Nanobody recognition of the Sm-like protein LSm5

The surface covered by the nanobody in this study consisted mostly of β-strands, edged by a loop and part of a helix, and mixed charged side chains with hydrophobic ones. It belonged to the U6 snRNA-associated Sm-like protein LSm5 from Sporadotrichida. All structures were predicted, and all changes in binding were computed from them rather than measured.

Target sequence: MAASAISQTIGVGHVLPLEVVDKCIGNKVWIMMQGTSEFYGTLRGFDDYLNIVLDEVREYQDSGNGGKRMLVNTLDSMLLNGSHVCMIIPGDAPPPKGENEK

Starting nanobody: QVQLAESGGGLVQPGGSLRLSCSASGGTDSLIMEGWYRQAPGKQRELVASIFNGESGTTNYADSVKGRFTISRDNVEKRVYLEMNNLKPEDTAVYYCNAIAYKNSYWGQGTQVTVSS

In silico complex, binder last:
Amino acid sequence: MAASAISQTIGVGHVLPLEVVDKCIGNKVWIMMQGTSEFYGTLRGFDDYLNIVLDEVREYQDSGNGGKRMLVNTLDSMLLNGSHVCMIIPGDAPPPKGENEK
Amino acid sequence: QVQLAESGGGLVQPGGSLRLSCSASGGTDSLIMEGWYRQAPGKQRELVASIFNGESGTTNYADSVKGRFTISRDNVEKRVYLEMNNLKPEDTAVYYCNAIAYKNSYWGQGTQVTVSS
Repeated sequence: MAASAISQTIGVGHVLPLEVVDKCIGNKVWIMMQGTSEFYGTLRGFDDYLNIVLDEVREYQDSGNGGKRMLVNTLDSMLLNGSHVCMIIPGDAPPPKGENEK
Repeated sequence: QVQLAESGGGLVQPGGSLRLSCSASGGTDSLIMEGWYRQAPGKQRELVASIFNGESGTTNYADSVKGRFTISRDNVEKRVYLEMNNLKPEDTAVYYCNAIAYKNSYWGQGTQVTVSS
């Protein structure tokens, strides 16, 4: 019944969001925050409230002029408040800028 | 200021077990997360496991150790443990305790774990 429906909703090529984040533990990620703040670092961990701890952090500001992001800070480690996290992107490559008008 | 000290390292056979301990002293009330890292000769230091200090107590593990290692914390004794089971030669490394408070990070001196027959 409900359990089989959960299995069916995973579908071909889909991965559950939390499982994807869990696979990033120890690896590089990009975290897009509300506003213009973007963070790049190694994912040390996250909790049930999606509070995120990053290591070797680079903080960027989105300049708003398409594809240009400015490095504004570097930190050994940082705690990001889950209530302000918009997007978590695995990998070293930064997300494309200006591609979406939404 | 936080000071960390590791213990429990040693030489163990493949398939064996070890329990590492990390004691924390100083301004430990501000700690957010504690964890274990390891560094094998010629490799970069890598995350092994971490545990949040808050009410969640959420643990995180690197894929290479899931199911074999368990991180835990004794809040009364201010100790973090790493229970290592089914040890393999590739687990051979210096293991470091780490703690984070806000924007500060603290490291122990490291304890050697050697898995060899």

Each mutant was made from the current lead, the best design up to that point. All mutations were in the nanobody, and target residues are identified as such.

Mutant 1. F52L in CDR2 and I100V in CDR3 shortened two hydrophobic side chains. Their original contacts were unknown, because the starting design could not be placed reliably on the target. Predicted affinity decreased. The mutant's placement was also uncertain, leaving no structural explanation.

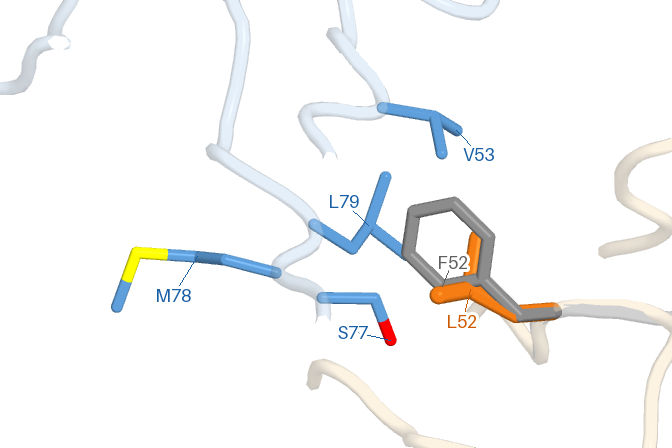
F52L near target V53, S77, M78 and L79, with the old binder overlaid on the new pose, the old side chain gray, the new one orange and target residues blue. Only one of the repeated predictions is pictured each time, with dashes for its possible hydrogen bonds; the text counts only contacts that most of the models share.

Mutant 2. S50D in CDR2 and S105R in CDR3 replaced two serines, neither with a known partner, by charged residues. The pair was predicted to impair binding. No dependable binding mode emerged to show whether either charge was responsible.

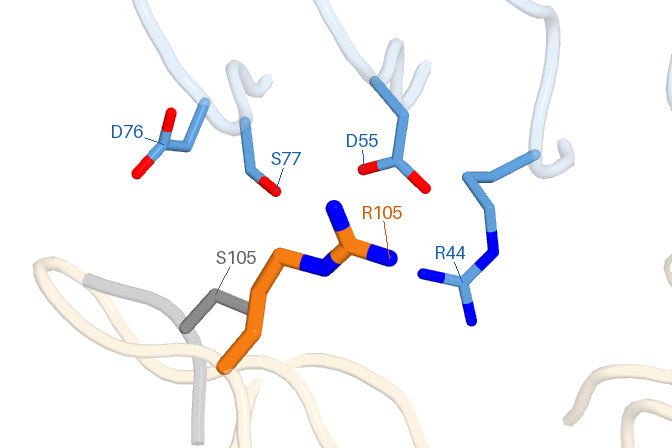
S105R beside target R44, D55, D76 and S77.

Mutant 3. T58E added an acid to CDR2, and I100L moved the branch point of a CDR3 side chain, both at positions with undefined contacts. The mutant was inferior to the starting design by the score, and its interface remained unresolved.

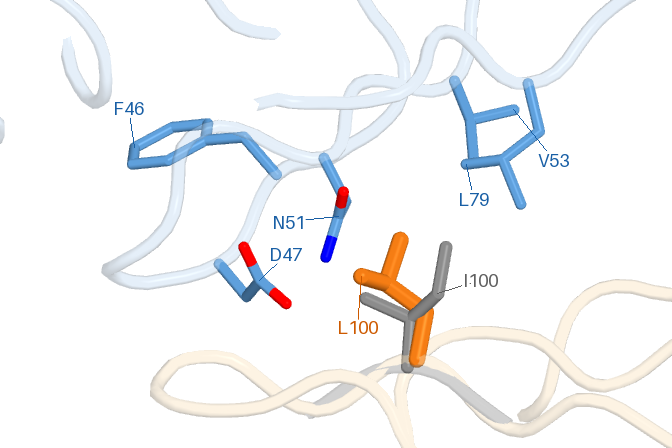
I100L near target F46, D47, N51, V53 and L79, with the old binder overlaid on the new pose.

Mutant 4. S50D was paired with N98S, which shortened a polar CDR3 residue, again with no established contacts. Predicted affinity decreased, and the starting design remained the current lead. Both mutants carrying D50 had fared poorly, but without a reliable pose or a single mutation the aspartate could not be blamed.

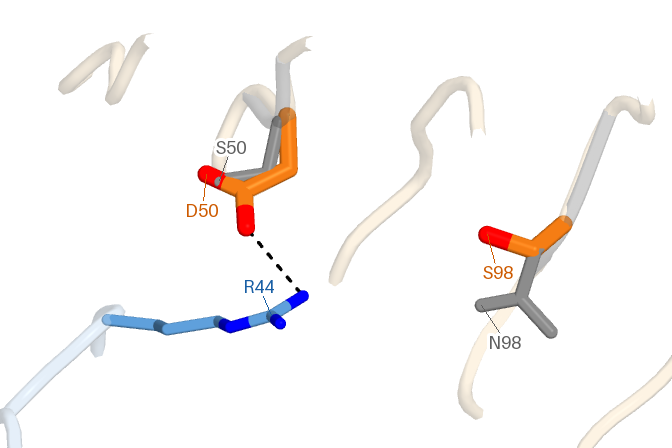
S50D and N98S around target R44, with the old binder overlaid on the new pose.

Mutant 5. I100A and N104K removed bulk and added a positive charge in CDR3, where the old residues had no assignable partners. The combination was predicted to be advantageous and became the current lead. A defined complex appeared, in which A100 grazed target R44 and S77 and K104 made a backbone hydrogen bond to target S77. The smaller residue may have let the loop approach the target strands, although neither mutation was tested alone.

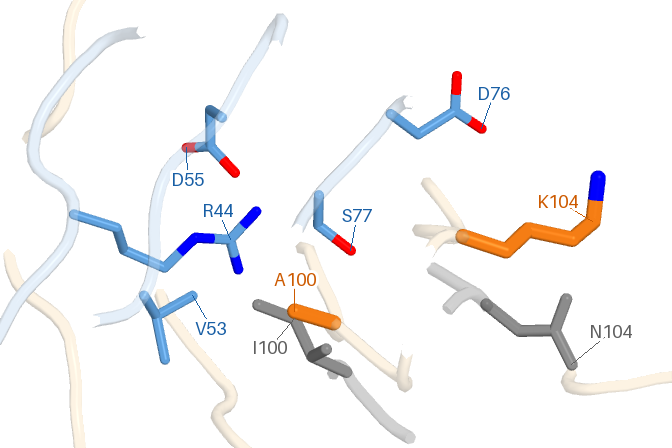
I100A and N104K with target R44, V53, D55, D76 and S77.

Mutant 6. I32Y put an aromatic ring in CDR1, where the isoleucine had rested against target L79. Predicted affinity decreased sharply, and the nanobody could no longer be placed with confidence. Tyrosine was probably too large, or too polar at its tip, for this hydrophobic contact.

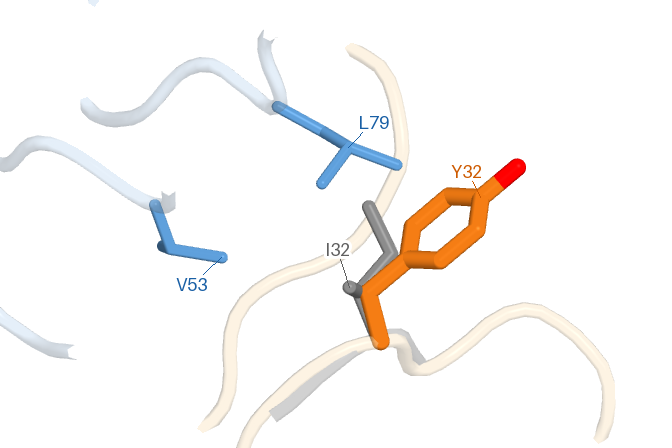
I32Y overlaid on the earlier pose, beside target V53 and L79.

Mutant 7. M33S shortened a CDR1 residue that had lain against target R44, G45 and V53. It was predicted to improve binding greatly and was carried forward. S33 both touched target R44 and hydrogen-bonded to it. Elsewhere, N98 gained a backbone hydrogen bond to that arginine, A100 settled against it, and I32 reached target V53, while framework Y37 lost its hydrogen bond and packing with the arginine. A small hydroxyl side chain apparently gave target R44 a polar partner and allowed the neighbouring residues to close in.

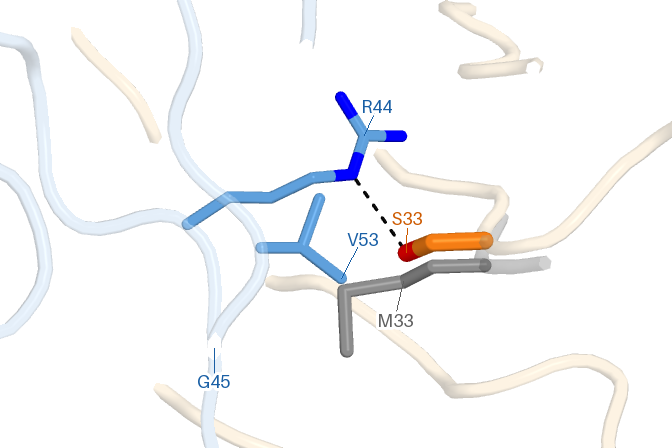
M33S with target R44, G45 and V53.

Mutant 8. S105L made a CDR3 position hydrophobic where serine had formed a backbone hydrogen bond to target D76. By the score, it was inferior to the current lead. Leucine kept the bond and packed against target D55, D76 and S77, but I32 lost contact with target V53 and L79, and A101 lost its backbone bond to target S77. Bulk against this polar patch seemed to shift the nanobody at the expense of more useful contacts.

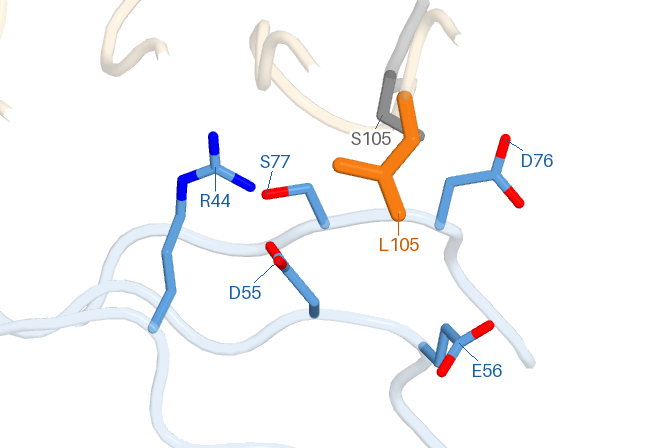
S105L among target R44, D55, E56, D76 and S77.

Mutant 9. F52Y added a hydroxyl to the ring covering target G45, F46 and V53, while K104H replaced a residue with a backbone bond to target S77. The pair was predicted to be severely damaging, and no reliable complex was obtained. Burying the hydroxyl or losing the lysine's charge near an acidic patch could each have been costly.

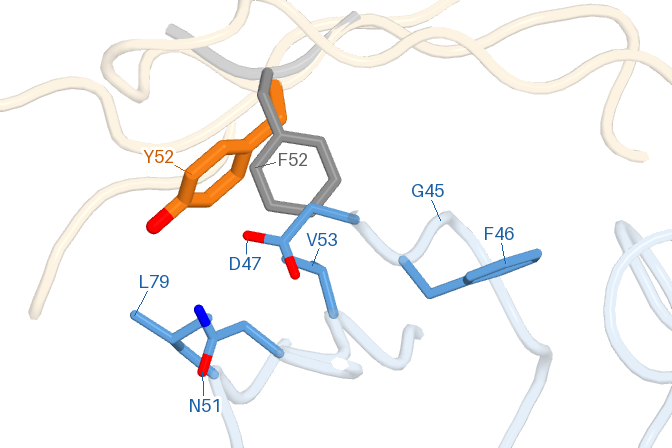
F52Y overlaid on the earlier pose, near target G45, F46, D47 and V53.

Mutant 10. I32M changed the residue touching target V53 and L79, and S33Q lengthened a hydrogen-bond partner of target R44. A large decrease in predicted affinity followed, and the binding mode became uncertain. Glutamine may have restored the crowding suspected for methionine at position 33, though the change at 32 could also have contributed.

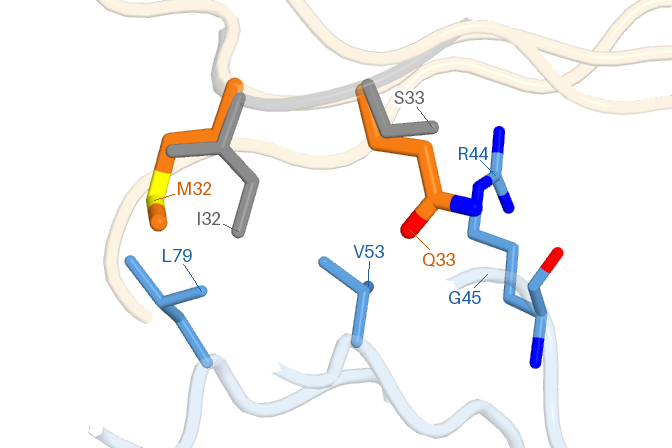
I32M and S33Q overlaid on the earlier pose, with target R44, G45, V53 and L79.

Mutant 11. I32Y, at the contact with target V53 and L79, was combined with A100D, where alanine lay against target R44. The mutant was far inferior by the score and had no trustworthy pose. An aspartate beside an arginine might suggest a salt bridge, but any such benefit failed to rescue a design carrying the tyrosine already disfavored in mutant 6.

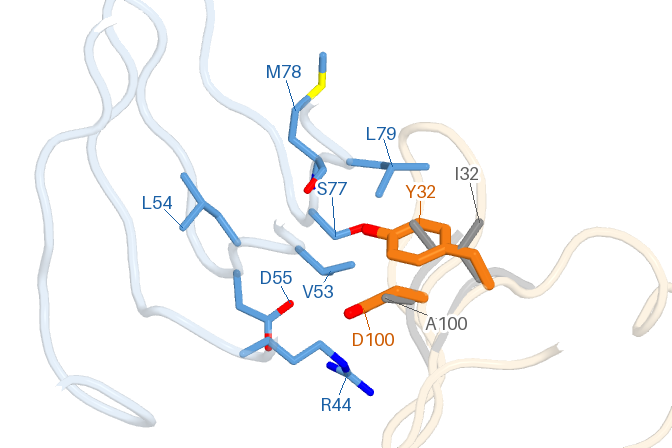
I32Y and A100D overlaid on the earlier pose, near target R44, V53, D55 and L79.

Mutant 12. G35L added a side chain where glycine had only brushed target R44, and A100S added a hydroxyl to the alanine packed against the same arginine. Together they were predicted to impair binding heavily. New contacts could not be assigned, but leucine plausibly intruded on the space the arginine occupied, with the serine's role unknown.

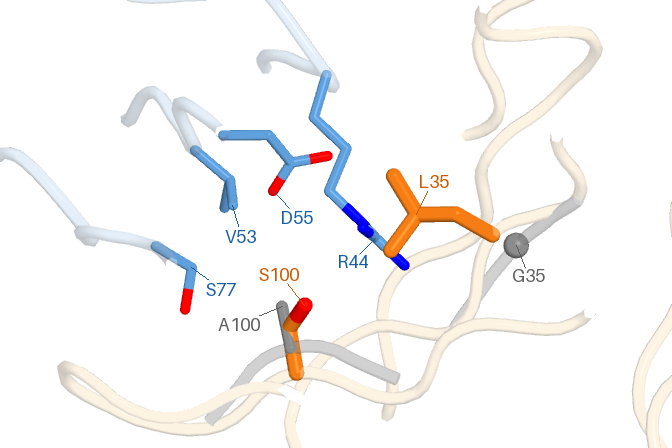
G35L and A100S overlaid on the earlier pose, with target R44, V53, D55 and S77.

Mutant 13. S33M returned methionine in place of the serine bonded to target R44, and A101R enlarged a residue with a backbone bond to target S77. Predicted affinity decreased steeply, and the interface lost definition. Reversing the gain of mutant 7 was probably enough to explain this, so little could be learned about R101.

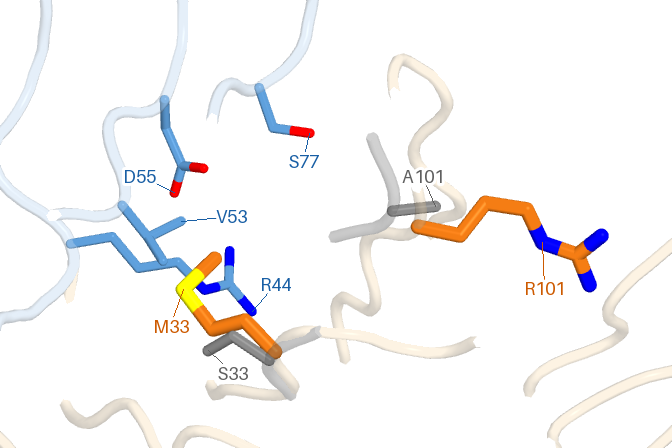
S33M and A101R overlaid on the earlier pose, with target R44, V53, D55 and S77.

Mutant 14. S33T added a methyl group at the contact with target R44, while A101G removed one at the backbone link to target S77. The mutations were predicted to be damaging. Both new residues kept the local contacts, but I32 parted from target V53. Either threonine's extra bulk or glycine's flexibility may have loosened the fit.

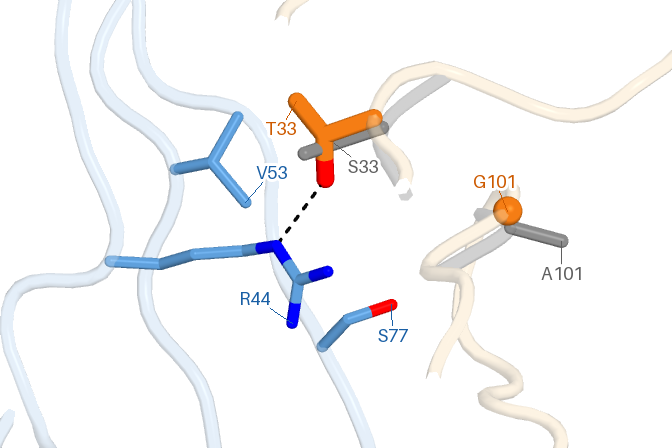
S33T and A101G with target R44, V53 and S77.

Mutant 15. T58Y and N98Y introduced large rings where threonine had touched target D47 and asparagine had hydrogen-bonded to target R44. This mutant proved greatly inferior by the score, with no dependable placement. Tyrosine at 98 could have disrupted the close polar surroundings of the arginine, but its effect was not separated from that of Y58.

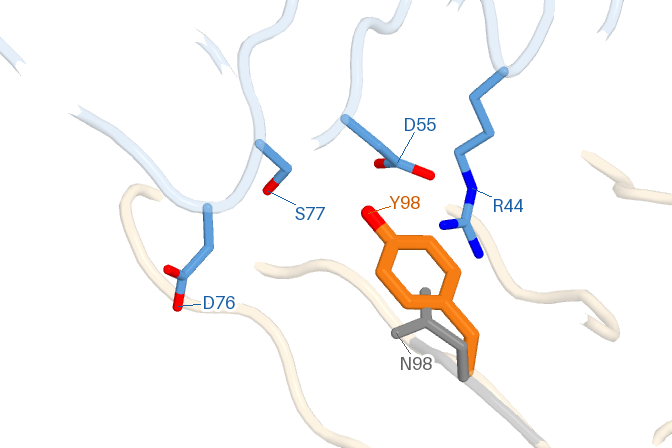
N98Y overlaid on the earlier pose, near target R44, D55, D76 and S77.

Mutant 16. N53A and G54N altered adjacent CDR2 residues that had no persistent contact with the target. Predicted affinity increased, and the mutant became the current lead. Neither new residue engaged the target consistently, so direct contacts did not explain the gain. An effect on the shape of the loop carrying F52 was one possibility.

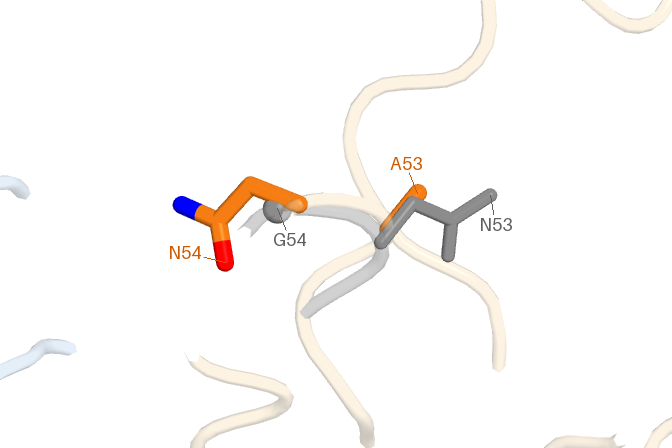
N53A and G54N, with no target residue near enough to be drawn.

Mutant 17. Y102F removed the hydroxyl from a ring resting on target M78, and S105D placed an acid at the backbone link to target D76. The pair was predicted to impair binding severely and left the pose in doubt. Repulsion from target D55 and D76 was a reasonable explanation, although the lost hydroxyl might also have mattered.

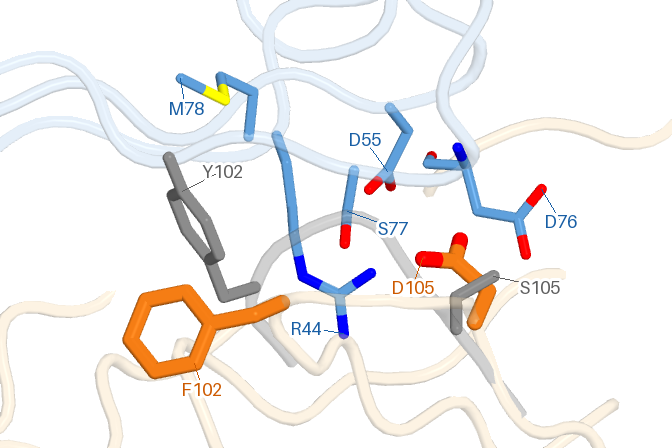
Y102F and S105D overlaid on the earlier pose, near target D55, D76, S77 and M78.

Mutant 18. F52L removed the ring over target G45, F46 and V53, and A100D replaced the alanine against target R44. The combination was predicted to be highly damaging, and no clear binding mode remained. Leucine may have covered the patch less fully, while aspartate may have been crowded or repelled by nearby target D55.

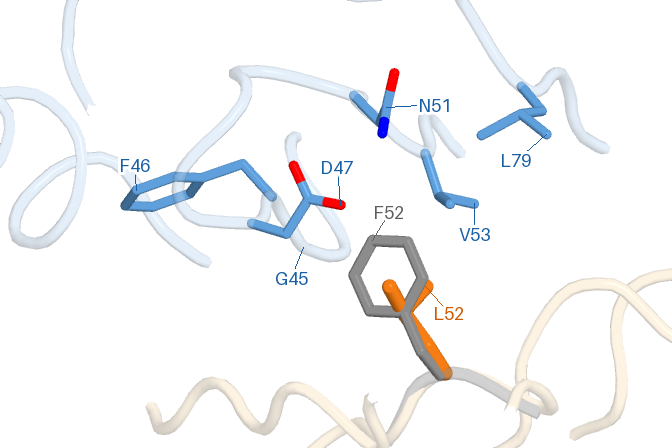
F52L overlaid on the earlier pose, near target G45, F46, D47 and V53.

The best design overall was mutant 16, which carried M33S, N53A, G54N, I100A and N104K. It was far superior to the starting nanobody by the score, and its interface was predicted with confidence.

Final nanobody: QVQLAESGGGLVQPGGSLRLSCSASGGTDSLISEGWYRQAPGKQRELVASIFANESGTTNYADSVKGRFTISRDNVEKRVYLEMNNLKPEDTAVYYCNAAAYKKSYWGQGTQVTVSS

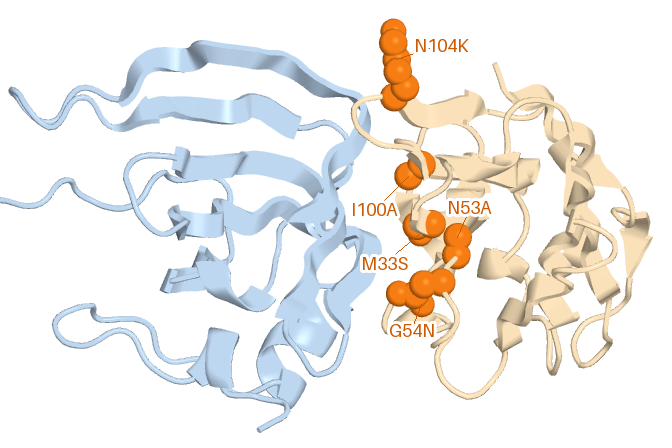
The final complex, with the target pale blue, the nanobody pale orange and side chains that differ from the start shown as orange spheres.

The predictions favored a binder that surrounded target R44 with compact side chains. S33, S50 and N98 supplied hydrogen bonds to this residue, while A100 and framework L47 packed against it. Serine at 33 had the strongest support, as the only improvement traced to a single mutation. Alongside, the favored design covered a hydrophobic patch with the aliphatic I32 on target V53 and L79 and the aromatic F52 on target G45, F46 and V53.

CDR3 held target D76 and S77 through backbone hydrogen bonds involving A101, K103, K104 and S105, with Y102 resting on target M78 and K103 on target L75. At the margins, T58 touched target D47, Y37 bonded to target D55, and N60 bonded to the backbone of target F46. K66 formed a salt bridge with target D22, although the nanobody's D63 lay close to the same acid. These framework contacts were not tested by mutation.

The predictions disfavored tyrosine at 32, methionine at 33 and leucine at 105, the last despite its added local contacts. Less certainly, because the evidence came from paired mutations, they argued against bulk at 35 or 98, acids at 100 or 105, and replacement of F52. Overall, they favored room and neutral hydrogen-bond partners for the target's arginine, with the adjacent hydrophobic packing and CDR3 backbone bonds kept intact.